# Editing a minibinder for proteasome assembly chaperone 1

A histidine stands on a helix of our target, a polar ring among neighbors that include leucine, tryptophan and proline. The target is proteasome assembly chaperone 1 from Agaricomycetidae, possibly just one domain of it, and the binder is a 70-residue miniprotein. All structures and outcomes here are computed predictions, plausible but untested by experiment.

Target sequence: MDIDPLADTVPPRHAVESDEEEDEYNPLQPQSSIPKPVDVQLVGDLAPVPAAGLLVASGALAKFWARGANLGEQIAAVMVDKIQVGLLFRPSWTKSVVLISEVTTRLPLWAMHPYARAVLDALQPSNVALLDTYAVSAYIAEERTAYSDAPLRYLCTDGPGPAFTSSAQPFAPPNLVQATSAAFLALRAQRSAAATLVLVPAPHIAPPAPRVLEPSSFAHLADDPVAWAPALVRTAHALSFAALAEPGKDAAWTAPAPEKAHPAAQEQRKRPTEFGMYI

Starting binder: MKGSDILAPALNIGFGLEFVKELIKSFSKEELEQAIKDLKKYLKHKPDSQYAEDVKEAKKAVEERLKELQ

Predicted complex (target, then binder):
Amino acid sequence: MDIDPLADTVPPRHAVESDEEEDEYNPLQPQSSIPKPVDVQLVGDLAPVPAAGLLVASGALAKFWARGANLGEQIAAVMVDKIQVGLLFRPSWTKSVVLISEVTTRLPLWAMHPYARAVLDALQPSNVALLDTYAVSAYIAEERTAYSDAPLRYLCTDGPGPAFTSSAQPFAPPNLVQATSAAFLALRAQRSAAATLVLVPAPHIAPPAPRVLEPSSFAHLADDPVAWAPALVRTAHALSFAALAEPGKDAAWTAPAPEKAHPAAQEQRKRPTEFGMYI
Amino acid sequence: MKGSDILAPALNIGFGLEFVKELIKSFSKEELEQAIKDLKKYLKHKPDSQYAEDVKEAKKAVEERLKELQ
Repeated sequence: MDIDPLADTVPPRHAVESDEEEDEYNPLQPQSSIPKPVDVQLVGDLAPVPAAGLLVASGALAKFWARGANLGEQIAAVMVDKIQVGLLFRPSWTKSVVLISEVTTRLPLWAMHPYARAVLDALQPSNVALLDTYAVSAYIAEERTAYSDAPLRYLCTDGPGPAFTSSAQPFAPPNLVQATSAAFLALRAQRSAAATLVLVPAPHIAPPAPRVLEPSSFAHLADDPVAWAPALVRTAHALSFAALAEPGKDAAWTAPAPEKAHPAAQEQRKRPTEFGMYI
Repeated sequence: MKGSDILAPALNIGFGLEFVKELIKSFSKEELEQAIKDLKKYLKHKPDSQYAEDVKEAKKAVEERLKELQ
């Protein structure tokens, strides 16, 4: 076996390759190679189970939507490695369980699938709706759409119900959903079970998923000034509950009052390139 | 079944290659071929994505599964 003397002295035959080099030369992905199981537990009163339906609302959109949804008191928590990531509710106006996910603590990629699996296994819902966002500037389409004209979009494991064809457009290949909502959708599809993802256009690309779980990450979300048009969110709410076989829930959502003064601490010096041309 | 539409969401969650391999077992030959085309198109548009390596690995797994159906 060659011991040592040649590794440093032999020049590479190949020029360093193209733009993928950075990803290939990131040799440390320690979070992905560690075999430790992810501990996910639902803590609280989950009854009744099986749930008639499950709505999962995620991230900043969930924060905005929840303020108008009259959710009542929290009935349970979804704990990931003993950190609260999701809040469960049973609002009086629906048969469905509502999970407000990743408002204060975002999941790293390696936890998204175990999280979704544990939630689905515990609640055994008949229908699943997922409420999330897509970044308009990142959306791959033949023609670019301004944020103000961007549609609601959807993905369904079964064909969309009739309400979707007049109010939304498909989330089309080759686009990817880079969120925990994708884990829920994929698991439902794998199990031949129904699920619908409703995607509200967002003006900014979300930050990358964190590499580790950290409690109290809500500070960065509290500084996010994103507010959506109430009519758009009301339509997304209606589509989500139609997918849960509960049409006619539009009045159950009331647009929240605008937030009063917000911290100025979230201004980035350097934006992604999404708005460099027009503004 | 809408295999290619579901495959794209699964690639971004970082569950890893084993989940992708399980998911695509139910895909038809036509769904696998379409998934490969969509993954190639994603990589063309987003070569610098933090997920680009995961997408390349998933595409390889789909290609291997397609060969198994020959």

That histidine is the target's H113, and the binder's F15 and F19 start out against it. The binder's first helix and the loop after it lie along the target's L155, A189 and L176 to Q178, while its third helix meets the target's P173, P174 and I140. Each step edits the baseline, the best design so far, and is compared with it.

1. What happens when A8I, in the binder's first helix, is paired with F15Q in the following loop? The design is predicted to bind more tightly, and it becomes the baseline. Position 8 only grazes the target's N175 and L176, before and after, and Q15 rests against the target's H113 as the phenylalanine did. A polar amide may suit that histidine, but the contacts show no clear cause, and neither edit can take the credit alone.

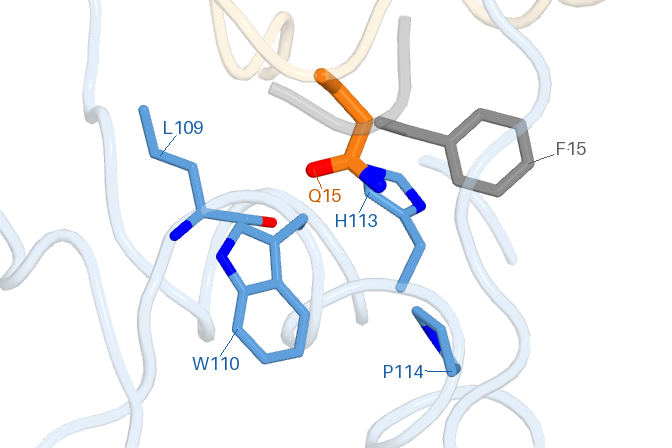
F15Q is shown near the target's L109, W110, H113 and P114, with the old side chain in gray, the new one in orange and target residues in blue. Only one of the repeated predictions is pictured each time, with dashes for its possible hydrogen bonds; the discussion ignores those that don't recur across predictions.

2. What does V55I do in the binder's fourth helix? Predicted affinity stays about the same, so the baseline stands. Valine just brushes the target's L176, and isoleucine, one carbon larger, does no more.

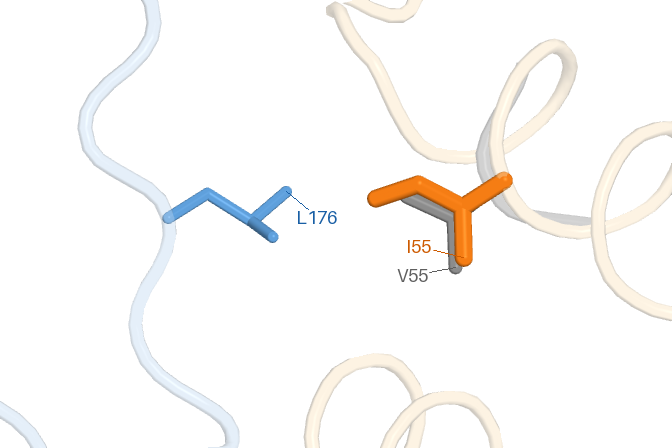
V55I is shown beside the target's L176.

3. How does Y51L, in the same helix, fare? It is expected to leave affinity essentially unchanged, and it is not kept. Leucine lies against the target's Q178 just as tyrosine does, which suggests that the ring and hydroxyl are dispensable. Elsewhere, the binder's I6 loses touch with the target's L185.

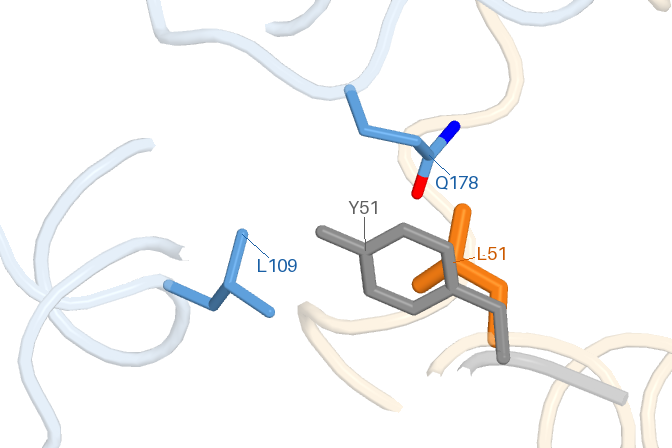
Y51L is shown with the target's L109 and Q178.

4. What about A35V, in the binder's third helix? The design is predicted to bind about as tightly as the baseline, which stays. Neither side chain makes lasting contact with the target. The binder's L7 picks up the target's A189, while its Y42 lets go of the target's P174.

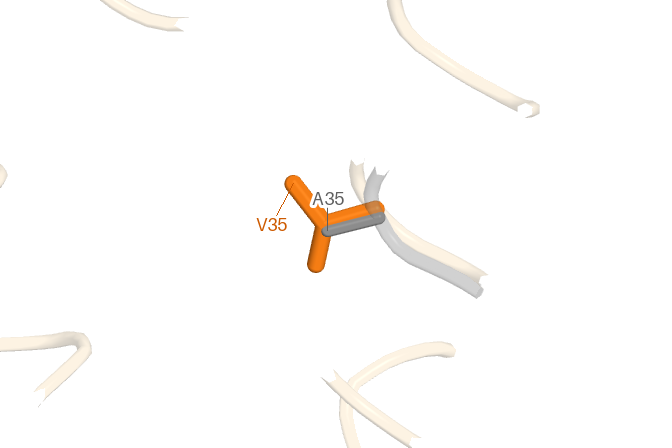
A35V is shown with no target residue close enough to draw.

5. What comes of G16P, in the loop before the binder's second helix? This edit is expected to enhance affinity, and it is carried forward. Glycine has no stable contact, whereas proline settles against the target's H113. The binder's Q15 gives up that histidine, and its Y42 leaves the target's P174. Proline offers a nonpolar ring and restricts the backbone, so it may both add contact surface and steady the loop.

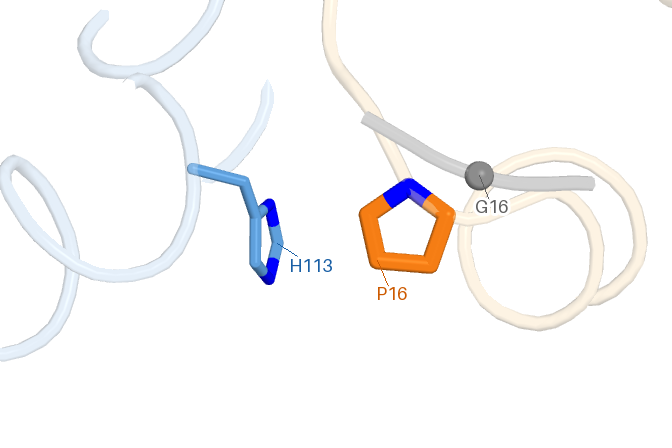
G16P is shown by the target's H113, with the old binder laid onto the new pose.

6. How do L7A and P9K work together in the first helix? The pair is predicted to bind more weakly and is dropped. Alanine loses the leucine's contact with the target's A189. P9 nestles among the target's L155, F171 and P173 and shares a backbone hydrogen bond with V177, but lysine keeps only L155. The binder shifts, and its A10 leaves the target's L185. A long, charged side chain seems a poor match for this nonpolar patch, though either edit could be responsible.

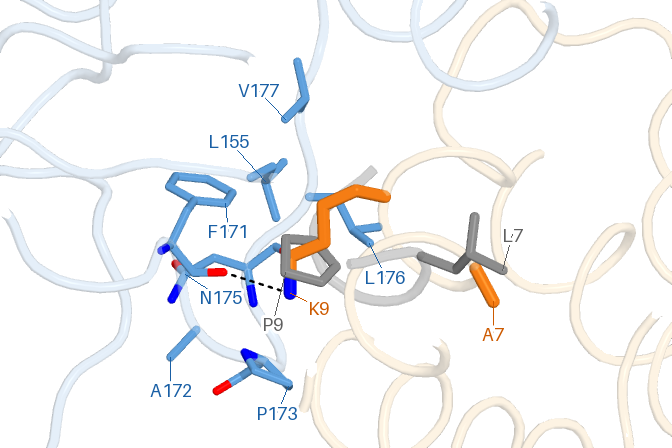
P9K and L7A are shown with the target's L155, F171, A172, P173 and N175 to V177.

7. What does L7Q do by itself? It is expected to reduce affinity, so leucine stays. The leucine touches the target's A189, while glutamine finds no lasting partner. Glutamine is similar in size but polar, which suggests that nonpolar character helps this part of the first helix sit properly.

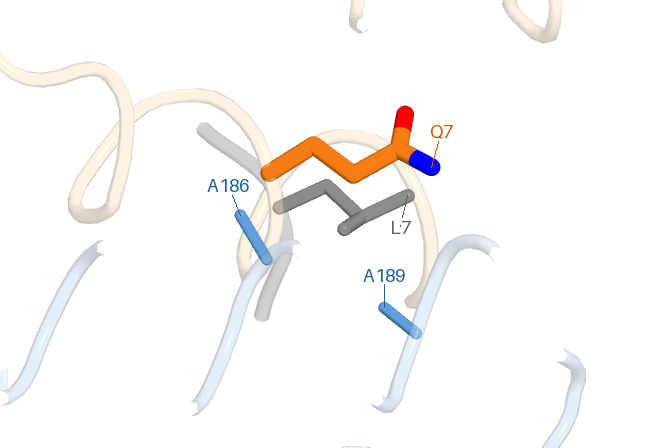
L7Q is shown near the target's A186 and A189.

8. What follows from I13A, in the loop after the first helix? Little changes in predicted affinity, and the baseline keeps its isoleucine. I13 leans on the target's Q178, whereas alanine only skims L109. The binder's Q15 gains a hydrogen bond to the backbone of the target's A182, and its A10 loses the target's L185. These gains and losses may roughly cancel.

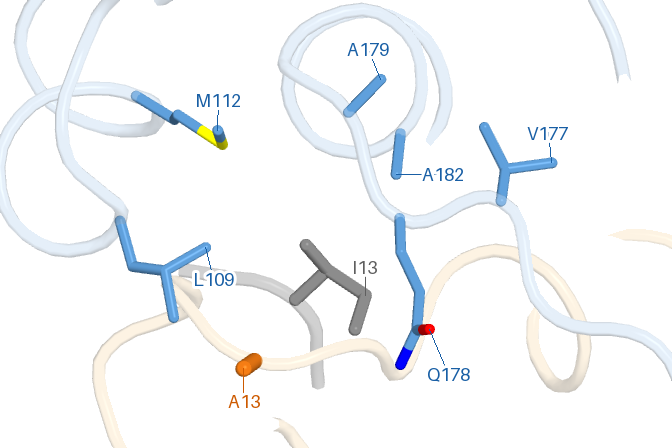
I13A is shown with the target's L109, M112, V177 to A179 and A182.

9. How does Q50L, just before the binder's fourth helix, turn out? The design is predicted to bind more tightly and takes over as the baseline. Both side chains lie against the target's P208, so the difference is probably chemical. A proline ring offers an amide no hydrogen bond, while leucine can cover it with a matching nonpolar surface.

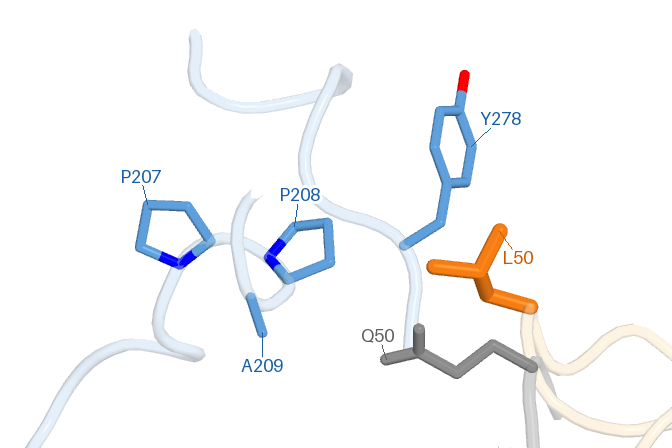
Q50L is shown with the target's P207, P208, A209 and Y278.

10. What if K46H, in the loop after the third helix, comes with L50Q? Together they are expected to reduce affinity, and neither is kept. Histidine preserves the lysine's hydrogen bond to the backbone of the target's A138 and its contact with I140, and also presses against A138. Q50 still meets the target's P208, but the binder moves, drawing its A10 away from the target's L185 and A186. Undoing step 9 could explain the result, so the effect of K46H alone is unknown.

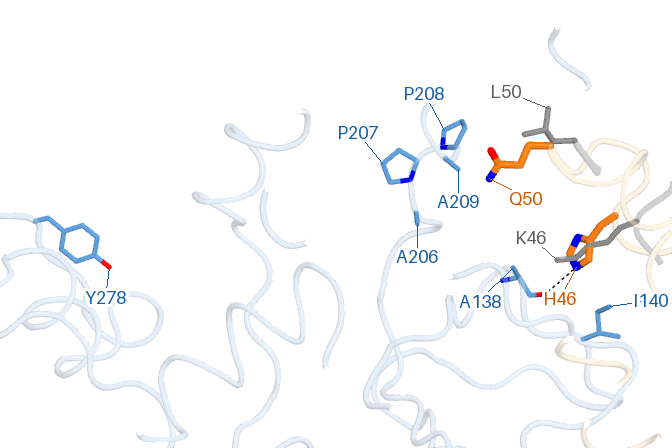
K46H and L50Q are shown with the target's A138, I140, A206 to A209 and Y278.

11. And if L50Q is paired with L11S, just after the first helix? This design is predicted to bind much more weakly, leaving the baseline in place. L11 lightly touches the target's L176 and Q178, serine makes no lasting contact, and Q50 stays on the target's P208. As the binder repositions, its N12 loses the target's L109 and Q178, along with a hydrogen bond to the backbone of A179. This step cannot separate the two edits.

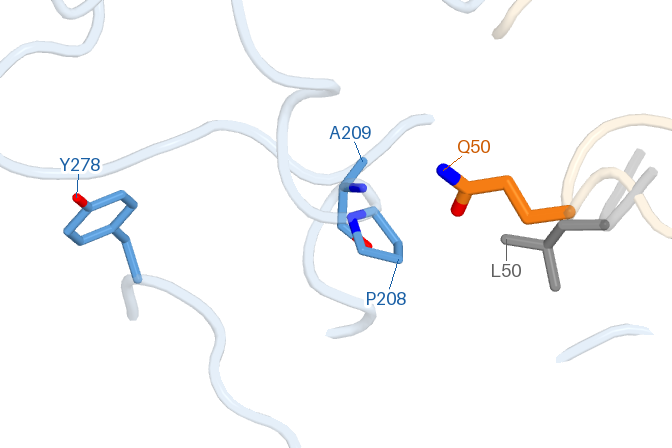
L50Q is shown with the target's P208, A209 and Y278.

12. What is the effect of I13V? The design is predicted to bind more weakly, and the edit is set aside. In this baseline, I13 touches the target's L176, and its backbone forms a hydrogen bond with Q178. Valine lies against L109 and Q178 without that bond, and the binder's N12 is displaced from both. Since the smaller alanine is tolerated on an earlier baseline, lost bulk is an incomplete explanation, and the loop's rearrangement may matter more.

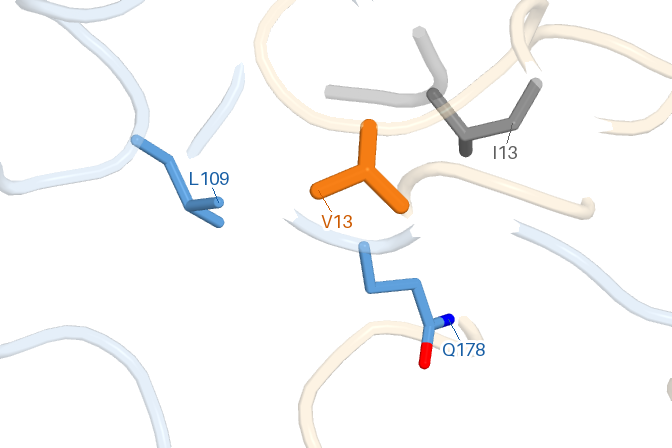
I13V is shown with the target's L109 and Q178, with the old binder laid onto the new pose.

13. What does L11S do alone? It is expected to reduce affinity sharply, and L11 remains. The leucine's faint contacts with the target's L176 and Q178 vanish, and the binder shifts. Its N12 again loses the target's L109, Q178 and the hydrogen bond to A179. L11S is thus enough for a large predicted loss without L50Q, perhaps because leucine braces the loop that positions N12.

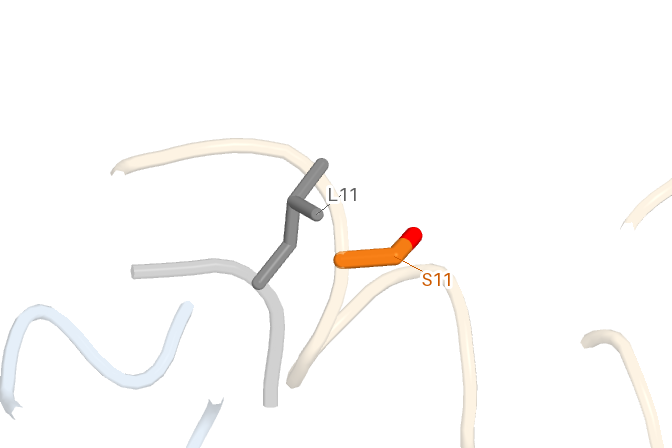
L11S is shown with no target residue near enough to draw.

14. How about I6K in the first helix, with E53M in the fourth? Weaker binding is predicted, so both are discarded. I6 rests on the target's L155 and T157, while lysine only brushes L155. Methionine reaches the target's N26 and P30, where glutamate has no stable contact. The binder shifts, and its N12 slips off the target's L109 and Q178. Placing a charge by the target's L155 may be costly, but neither edit is tested alone.

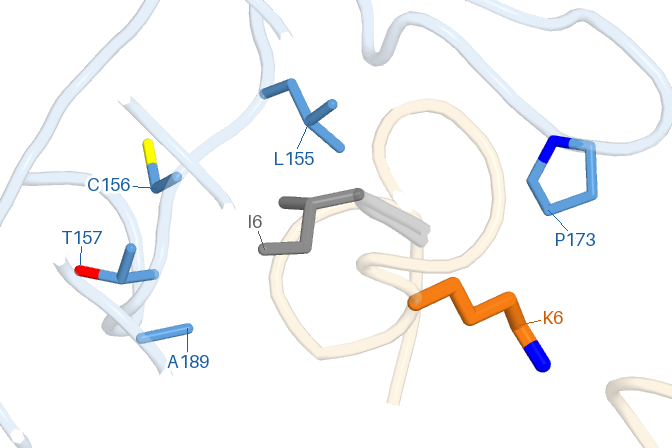
I6K is shown with the target's L155, C156, T157, P173 and A189.

15. What happens with Q15E, back in the loop before the second helix? The edit is expected to reduce affinity and is not adopted. Glutamine only skims the target's L109 and H113, while glutamate lies against L109 and forms a hydrogen bond with H113. The binder's L23, meanwhile, loses that histidine. The new bond may not repay the cost of moving a charge out of water and next to a leucine.

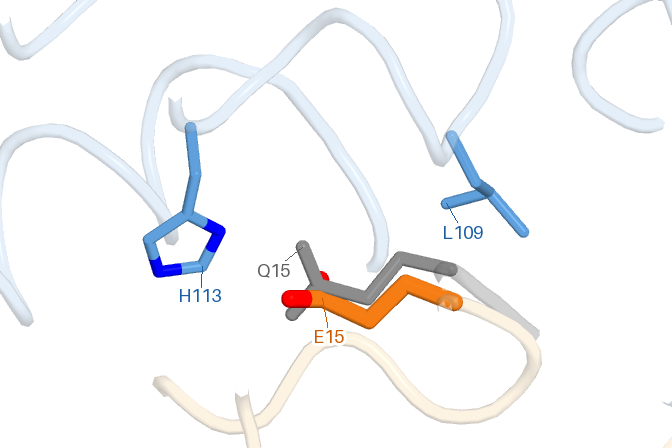
Q15E is shown with the target's L109 and H113.

16. Where does E22S, in the second helix, lead? The design is predicted to bind more weakly, so glutamate stays. E22 forms a hydrogen bond with the target's Q190 through its backbone, and serine also bonds to Q190. The binder moves, however, and its A10 loses the target's L185 and A186. Serine favors helices less than glutamate does, which might contribute, but the local contacts leave the result unexplained.

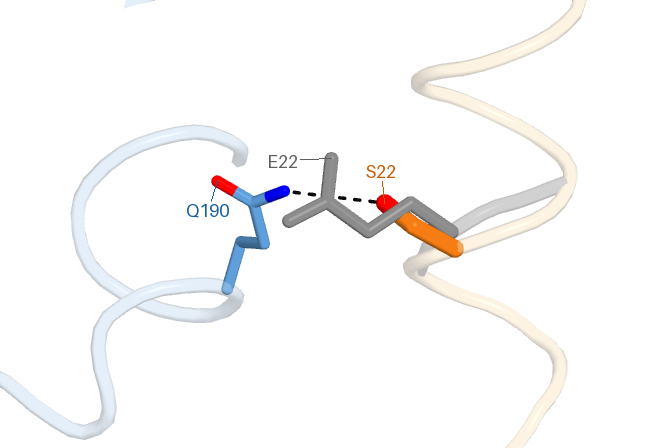
E22S is shown by the target's Q190, with the old binder laid onto the new pose.

17. What does L7Q do on the present baseline? It is predicted to bind much more weakly, and leucine is retained. Here neither side chain has a lasting target contact, yet the binder shifts. Its P9 loses the target's F171 and the backbone hydrogen bond with V177, and its A10 loses the target's A182. Read with step 7, this suggests that leucine helps position the first helix, whether or not it touches the target.

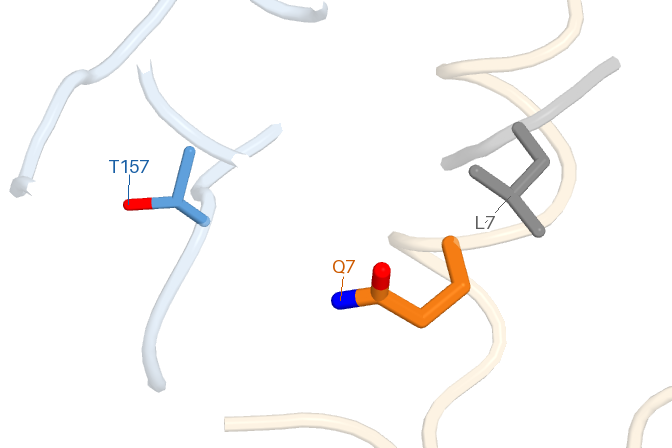
L7Q is shown near the target's T157.

The best design is the one from step 9, carrying A8I, F15Q, G16P and Q50L. It is predicted to bind far more tightly than the starting binder, and its interface is modelled with confidence.

Final binder: MKGSDILIPALNIGQPLEFVKELIKSFSKEELEQAIKDLKKYLKHKPDSLYAEDVKEAKKAVEERLKELQ

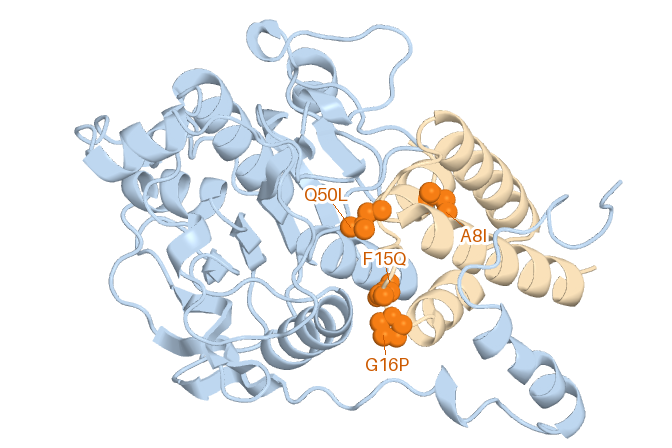
The final complex is shown with the target in pale blue, the binder in pale orange and the side chains that differ from the start as orange spheres.

So what does this target want? The predictions favor a nonpolar face on the binder's first helix, with I6 on the target's L155 and T157, P9 by L155, F171 and P173, and A10 against A182, L185 and A186. Hydrogen bonds secure this stretch, linking the binder's P9, N12 and I13 to the target's V177, A179 and Q178, respectively. Leucines at binder positions 7 and 11 appear to support the arrangement despite little direct contact.

Farther along, the predictions favor neutral glutamine over glutamate at binder position 15, and proline at 16, which ends up against the target's P35 and W110. The binder's F19 and L23 cover the target's H113, its H45 and K46 meet the target's I140, and a leucine at 50 suits the target's P208. Binder positions 35, 51 and 55 tolerate the nonpolar swaps tried, with no predicted gain.

The edits to avoid are polar replacements at binder positions 7 and 11, valine at 13 and serine at 22. Lysine at 6 or 9 is also suspect, though each is tried only alongside another edit.